User: The target is a DUF2947 family protein from Flavobacteriaceae: MKIEIDEKEIISLSRFELGWRFNEINMSEQDLSQLFPLNENESKKIYKIIQFYENGLNINEKYIETNWFRASSETEEKIRSFRKVLENNLSQYNEDLIISWHRKTSLKTSKDIFIKYWTAFLYSASDDVTIISVNLNWVLIYHHTEVANLWIKK
The starting minibinder is: RPRRFGPPEALEFRRRVEEEDAQDPEMAFFNPLREPRSQLFEKVRELFDANDGAEELTPAEVYQ

The predicted pose of the binder on its target:
């Protein structure tokens, strides 16, 4: 099974509610081109998929809980530490992912872009985030307490 | 507890999310980052704080 995004439902960063986050990070034009924000309609579809998996019935049934991670952005050292955690735990997966901040707010990008720039996607001041790989192989849950938890497909 | 400090754009996003959840509690009810999973994440943060320098914890460490 795979999550497929309709290209017509992709919006520009300038129309994306959280687009401001990517102006403040020094991203190359090549890296920016790998961000595919979704409109409200597509975001609602993603949110319903995520709710089905997140209500405990489906995540426990199809996924195995792995470790819990300290996802601190307090210092550059801590930023690098969580980046290394993501690299180590997601290295075997070669697929895009979808980040869902809320029912109207989501974005598709590559694993490498997410890991490289994770502090732009996971912002503790405002965010409780679910990230799901497009082939449904893993789910990463980030909480505003700066803790993350990874679930992988059985 | 949600953090409320940050740039105005982050605070505005958080406010909008909270307003939308209040207007549609049925959809908000199915968000597992709320009760009881939110309480679990807060507990795990406390475990990290008590274990200064730890980058990860196993499920066994969390649930014991």
């Amino acid at each position: 099974m795979k999550i497929e995004i309709d290209e017509k439902e992709i919006i520009s960063l300038s129309r994306f509610e959280l687009g401001w986050r990517f102006n403040e990070i020094n991203m190359s034009e090549q890296d920016l081109s790998q961000l595919f924000p979704l409109n409200e309609n597509e975001s609602k579809k993603i949110y319903k998929i995520i709710q089905f998996y997140e209500n405990g019935l489906n995540i426990n049934e199809k996924y195995i809980e792995t470790n819990w991670f300290r996802a601190s952005s307090e210092t550059e050292e801590k930023i690098r530490s969580f980046r290394k955690v993501l690299e180590n735990n997601l290295s075997q997966y070669n697929e895009d992912l979808i980040i869902s901040w809320h029912r109207k707010t989501s974005l598709k990008t590559s694993k490498d872009i997410f890991i490289k720039y994770w502090t732009a996607f996971l912002y503790s001041a405002s965010d409780d985030v679910t990230i799901i790989s497009v082939n449904l192989n893993w789910v990463l849950i980030y909480h505003h307490t700066e803790v993350a938890n990874l679930w992988i497909k059985k | 507890r949600p953090r409320r400090f940050g740039p105005p754009e982050a605070l505005e996003f958080r406010r909008r999310v909270e307003e939308e959840d209040a207007q549609d509690p049925e959809m908000a009810f199915f968000n597992p980052l709320r009760e009881p999973r939110s309480q679990l994440f807060e507990k795990v943060r406390e475990l990290f704080d008590a274990n200064d320098g730890a980058e990860e914890l196993t499920p066994a460490e969390v649930y014991q």
Where does it sit?

Model: Its first helix lies against target Trp20, Trp101, His102 and Tyr123. Its second runs from target Tyr47 and Gln51 to Trp68, Ile141 and Val147, and the following loop pairs with the target strand around Trp68. All structures and binding outcomes here are computed predictions, not measurements.

User: Before I order R1N/R4F/L57Y, does it hurt predicted binding?

Model: No, it's essentially neutral, so the starting design remains the current lead. Binder Arg1 and Arg4 only graze the target, and their replacements make no lasting contact. Binder Tyr57 keeps leucine's hydrogen bonding to target Trp68, which runs backbone to backbone and needs no particular side chain.

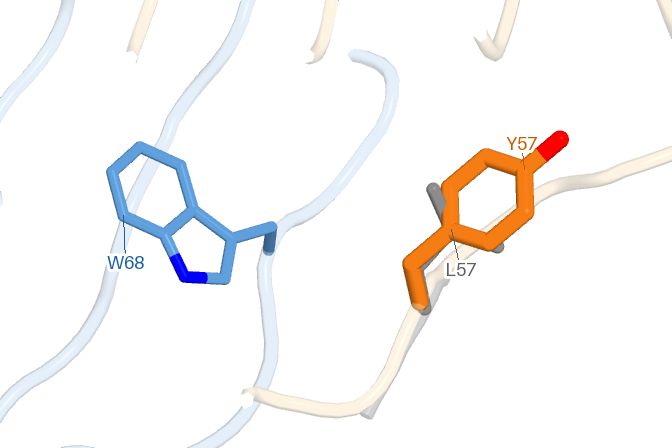
L57Y near target Trp68, with the old side chain gray, the new one orange and target residues blue. Dashes in these pictures mark polar contacts in a single prediction; the text counts only contacts that most of the models share.

User: In what direction, if any, would P7M/V17S/L40E move binding?

Model: The prediction stays put, and so does the lead. In the binder's first loop, Met7 keeps proline's contact with target Trp20 but loses Tyr123. Binder Ser17 still meets target His102, and binder Glu40 still rests on target Trp68, though near the like-charged Glu65.

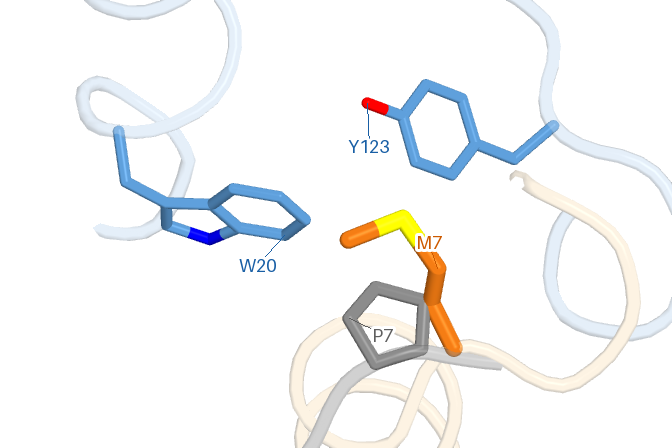
P7M beside target Trp20 and Tyr123.

User: Is L33N/E42Q/F48W expected to enhance or reduce affinity?

Model: It's expected to reduce it, so it is dropped. In the binder's second helix, Asn33 trades leucine's packing on target Asp128 and Ile141 for a hydrogen bond to His143, while binder Gln42 loses target Thr145. Binder Trp48 keeps all of phenylalanine's partners. Lost packing may be the cost, but no mutation is isolated.

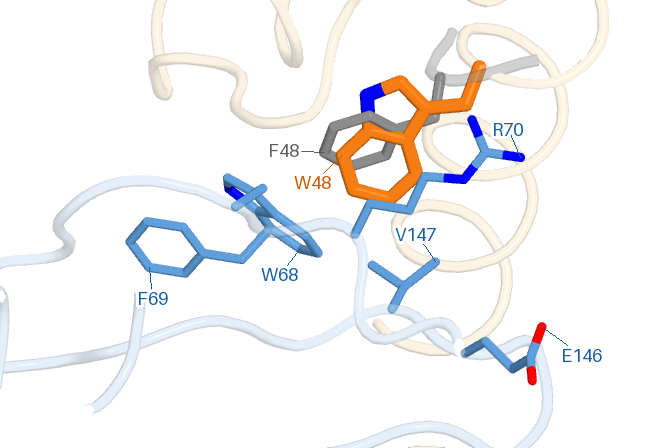
F48W among target Trp68, Phe69, Arg70 and Val147.

User: Is F41M/F48L/V62I a neutral change for binding?

Model: No, it's predicted to be detrimental and isn't kept. Binder Met41 loses phenylalanine's reach to target Val147 and Asn149. Binder Leu48 retains target Arg70 but gives up Trp68, Phe69 and Val147, while binder Ile62 stays on target Trp68. The aromatic rings probably cover this hydrophobic patch better.

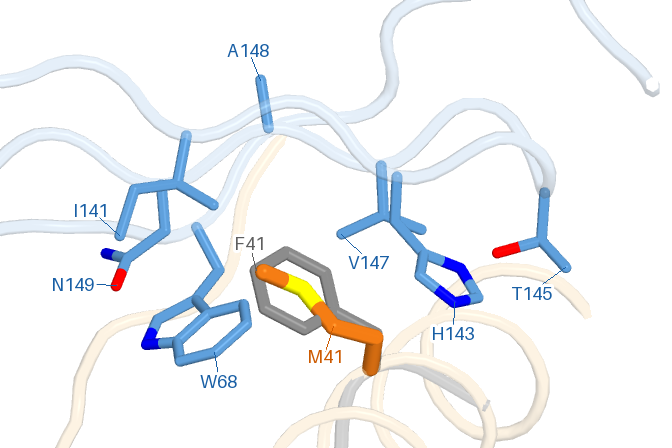
F41M near target Trp68, Ile141, His143 and Val147.

User: Would F41L/F48H/A54T hurt binding?

Model: Yes, predicted binding suffers badly, and the lead stands. Binder Leu41 holds only target Trp68 and His143, and the more polar binder His48 loses target Trp68 and Val147. Binder Thr54, like alanine, just brushes target Arg70. Again, thinner hydrophobic coverage is the likely cause.

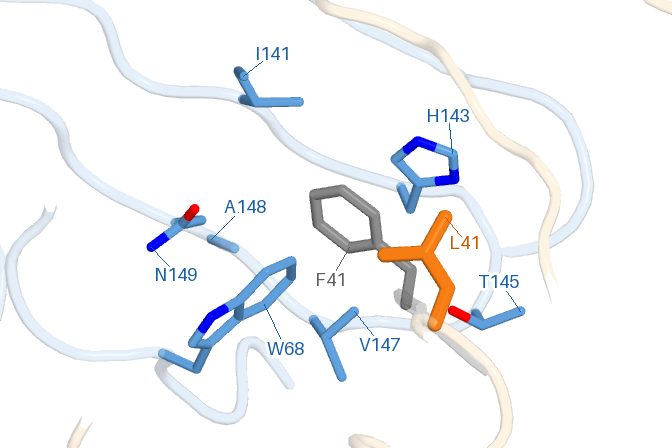
F41L near target Trp68, Ile141, His143 and Val147.

User: Which way would F5G/F13W/S38D move binding?

Model: Upward in the prediction, making this variant the current lead. In the first helix, binder Trp13 keeps phenylalanine's packing on target Glu17, Leu18, Trp101 and Thr105, adds His102, and hydrogen-bonds to Glu17, as an indole NH can. Binder Gly5 replaces a barely engaged ring and makes a backbone hydrogen bond to target Ser124. Binder Asp38 keeps serine's bond to target His143, despite nearby Asp128. Binder Pro2 also settles onto target Thr75, Glu76 and Ile79. The credit can't be divided.

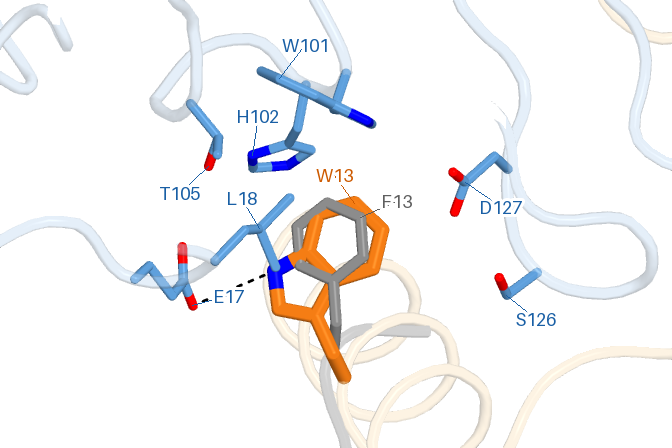
F13W among target Glu17, Leu18, Trp101, His102 and Thr105.

User: Should L33R/E56L/L57N raise or lower affinity?

Model: It's expected to lower it, so the lead is unchanged. All three binder positions disengage: 33 from target Asn55, its partner in this lead, 56 from Phe69, and 57 from Trp68. Binder Glu55 also loses its backbone bond to target Arg70, suggesting that the loop peels off the strand.

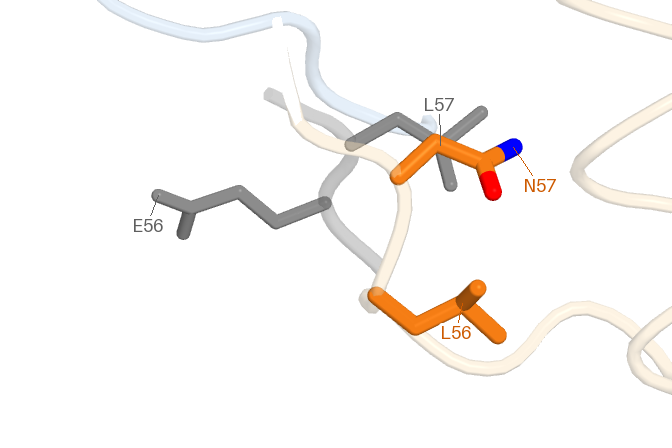
E56L and L57N, with the old binder laid onto the new pose and no target residue close enough to draw.

User: Is R3W neutral for binding?

Model: Yes, it's predicted to be neutral, and it isn't adopted. Binder Arg3 hydrogen-bonds to the backbone of target Ser73, Thr119 and Leu122 and lies against Tyr123. Tryptophan keeps none of this, and binder Pro2 lets go too. These N-terminal contacts apparently contribute little.

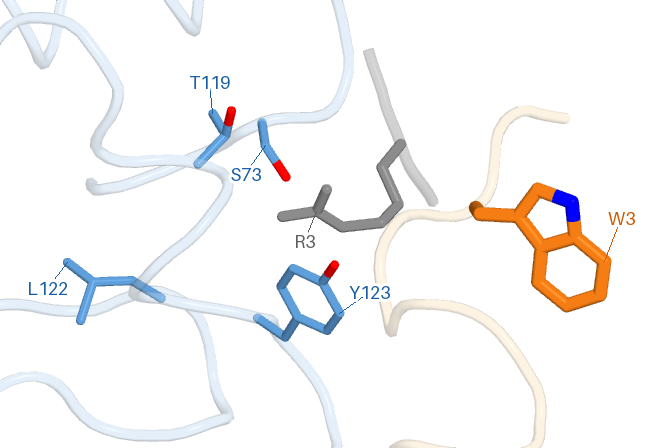
R3W near target Ser73, Thr119, Leu122 and Tyr123.

User: Before I order E20D, does it harm binding?

Model: No, the predicted effect is negligible, and the lead stays. Binder Glu20 hardly reaches target Arg103 and Lys104, whereas aspartate forms salt bridges with both. Exposed charge pairs often gain little over contact with water, which may apply here.

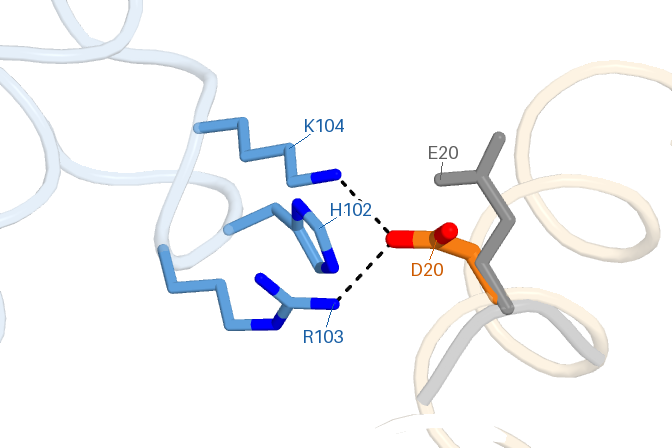
E20D beside target His102, Arg103 and Lys104.

User: In what direction would D21E/L33D/L40P move binding?

Model: Downward, by the prediction, so it is set aside. Binder Glu21 keeps target His102 but loses aspartate's salt bridge to Arg103. Binder Asp33 leaves target Asn55, and binder Pro40 nearly loses target Trp68. Proline may also distort the second helix, though any of these could be responsible.

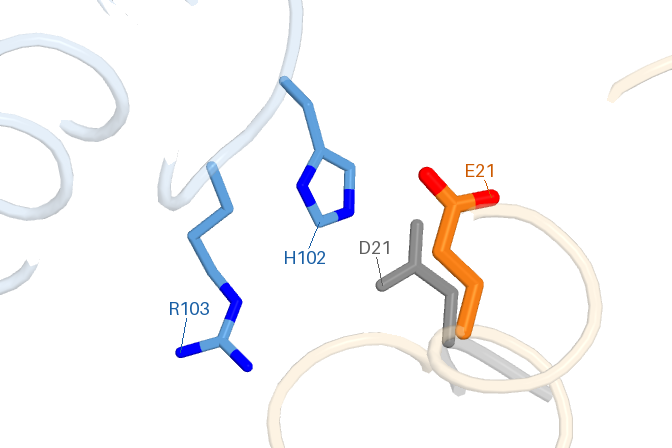
D21E beside target His102 and Arg103.

User: Is R3G expected to enhance or reduce affinity?

Model: It's expected to do neither, so arginine stays. Binder Gly3 swaps arginine's network for a backbone hydrogen bond to target Ser124, and binder Pro2 detaches again. With both tryptophan and glycine tolerated, this side chain looks dispensable.

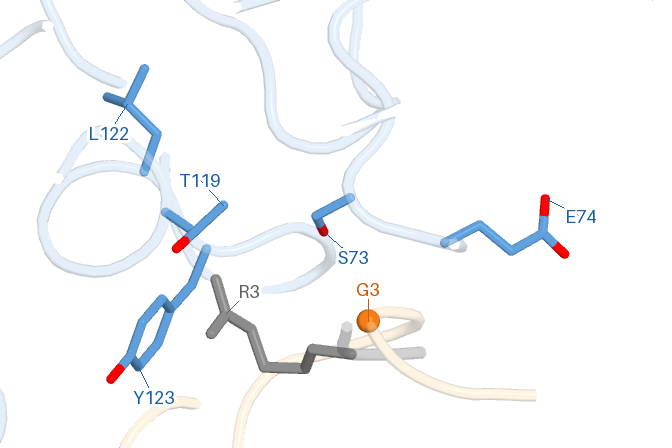
R3G near target Ser73, Thr119, Leu122 and Tyr123.

User: Is R1K a neutral change?

Model: No, it's predicted to be beneficial and becomes the current lead. Binder Lys1, like arginine, only skims target Glu76 and Ile79, so its own contacts don't explain the gain. Farther away, binder Phe29 and Phe30 now pack against target Phe52, and binder Leu33 against target Leu57.

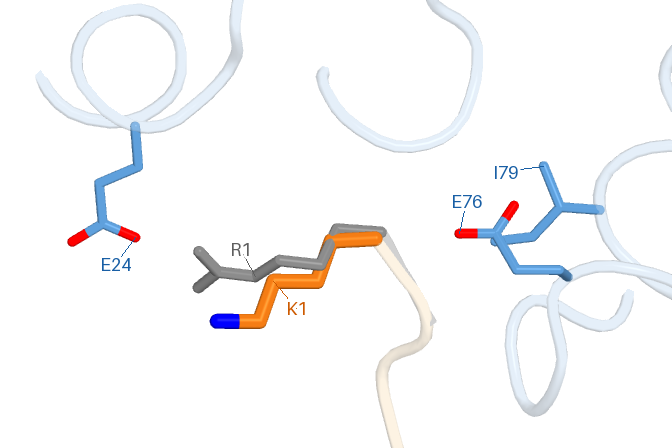
R1K near target Glu76 and Ile79.

User: Would ordering F29E/F30Y/E56T cost me any binding?

Model: Yes, predicted binding suffers, so it isn't carried forward. Binder Glu29 and Tyr30 lose the phenylalanines' contacts with target Phe52, and Tyr30 also leaves target Gln51. Binder Thr56 still touches target Asn67 and Phe69, but without glutamate's hydrogen bond. Added polarity plausibly suits the Phe52 surface poorly.

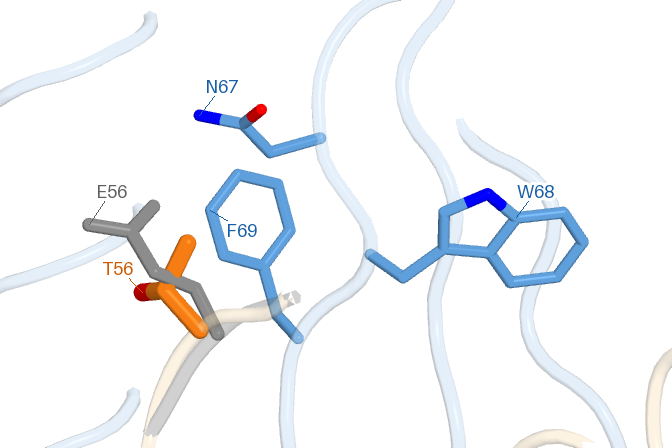
E56T beside target Asn67, Trp68 and Phe69.

User: Where would P7S/L40Q/L57V take binding?

Model: The prediction holds level, leaving the lead in place. Binder Ser7 keeps target Tyr123 but loses Trp20. Binder Gln40 still lies on target Trp68, and binder Val57 preserves the backbone pairing with it. Neither leucine appears essential.

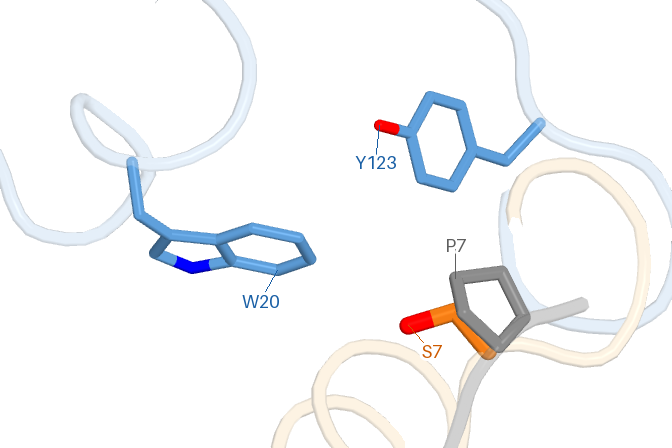
P7S beside target Trp20 and Tyr123.

User: Is K1R/G6Q/F30R likely to strengthen or weaken binding?

Model: It's expected to weaken it, and the lead holds. Binder Arg1 reverses the earlier helpful mutation and remains marginal at the interface. Binder Gln6 gains packing on target Ala125, but binder Arg30 loses target Phe52 and scarcely meets Gln51. The reversal and the lost ring could both matter.

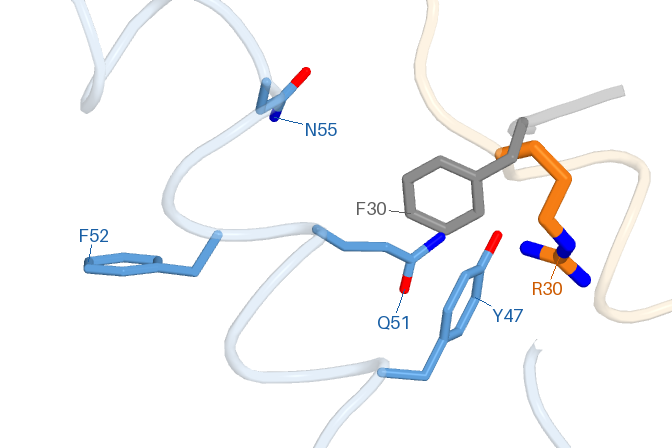
F30R near target Tyr47, Gln51, Phe52 and Asn55.

User: Is M27Q neutral for binding?

Model: No, it's predicted to be detrimental, so methionine stays. Early in the second helix, binder Met27 packs against target Tyr47 and Arg103, which the similarly sized but polar glutamine only brushes. Binder Phe29 and Phe30 also lose target Phe52, suggesting that methionine helps seat this end of the helix.

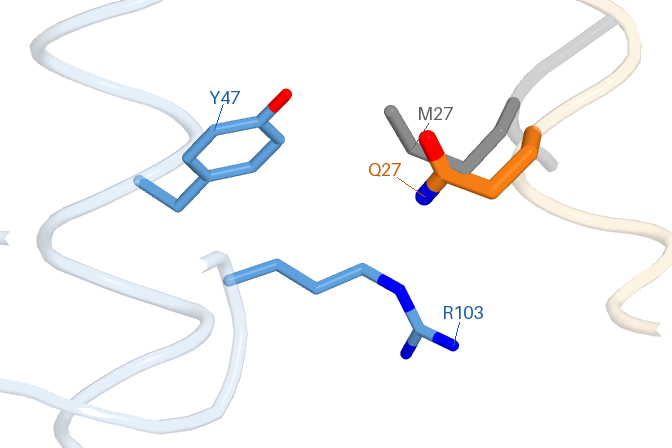
M27Q beside target Tyr47 and Arg103.

User: Which design comes out best, and what does this target want?

Model: The best carries R1K/F5G/F13W/S38D and is predicted to bind far better than the start: KPRRGGPPEALEWRRRVEEEDAQDPEMAFFNPLREPRDQLFEKVRELFDANDGAEELTPAEVYQ

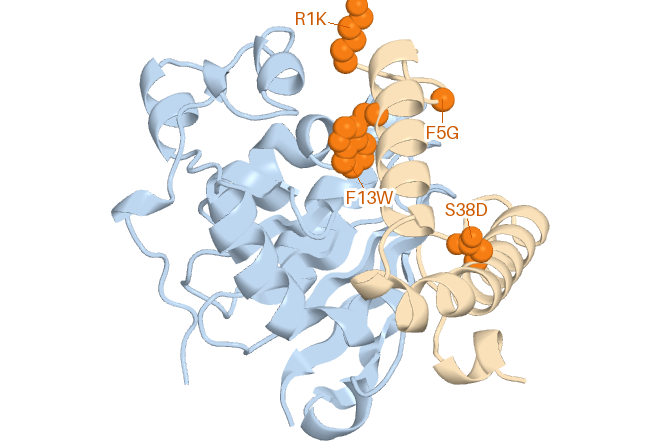
The final complex, with the target pale blue, the binder pale orange and side chains that differ from the start as orange spheres.

The predictions favor phenylalanine at binder positions 41 and 48, covering target Trp68 and Val147. They also favor nonpolar binder residues at Met27, Phe29, Phe30 and Leu33, facing target Tyr47, Phe52 and Leu57. Of these positions, only 27 is tested alone.

Binder Trp13 suits the site around target Glu17 and Trp101, though its benefit is inseparable from Gly5 and Asp38. Lysine is favored over arginine at binder position 1, for unclear reasons. Binder Asp21's salt bridge to target Arg103 and the backbone pairing of binder residues 55 and 57 with the target strand look worth preserving.

Binder positions 3, 7, 17 and 20 tolerate the changes tried, as does 40 apart from the variant with proline. The predictions argue against shrinking the phenylalanines at 41 and 48 together, adding polarity to the nonpolar patch from 27 to 33, or loosening the loop from the target strand.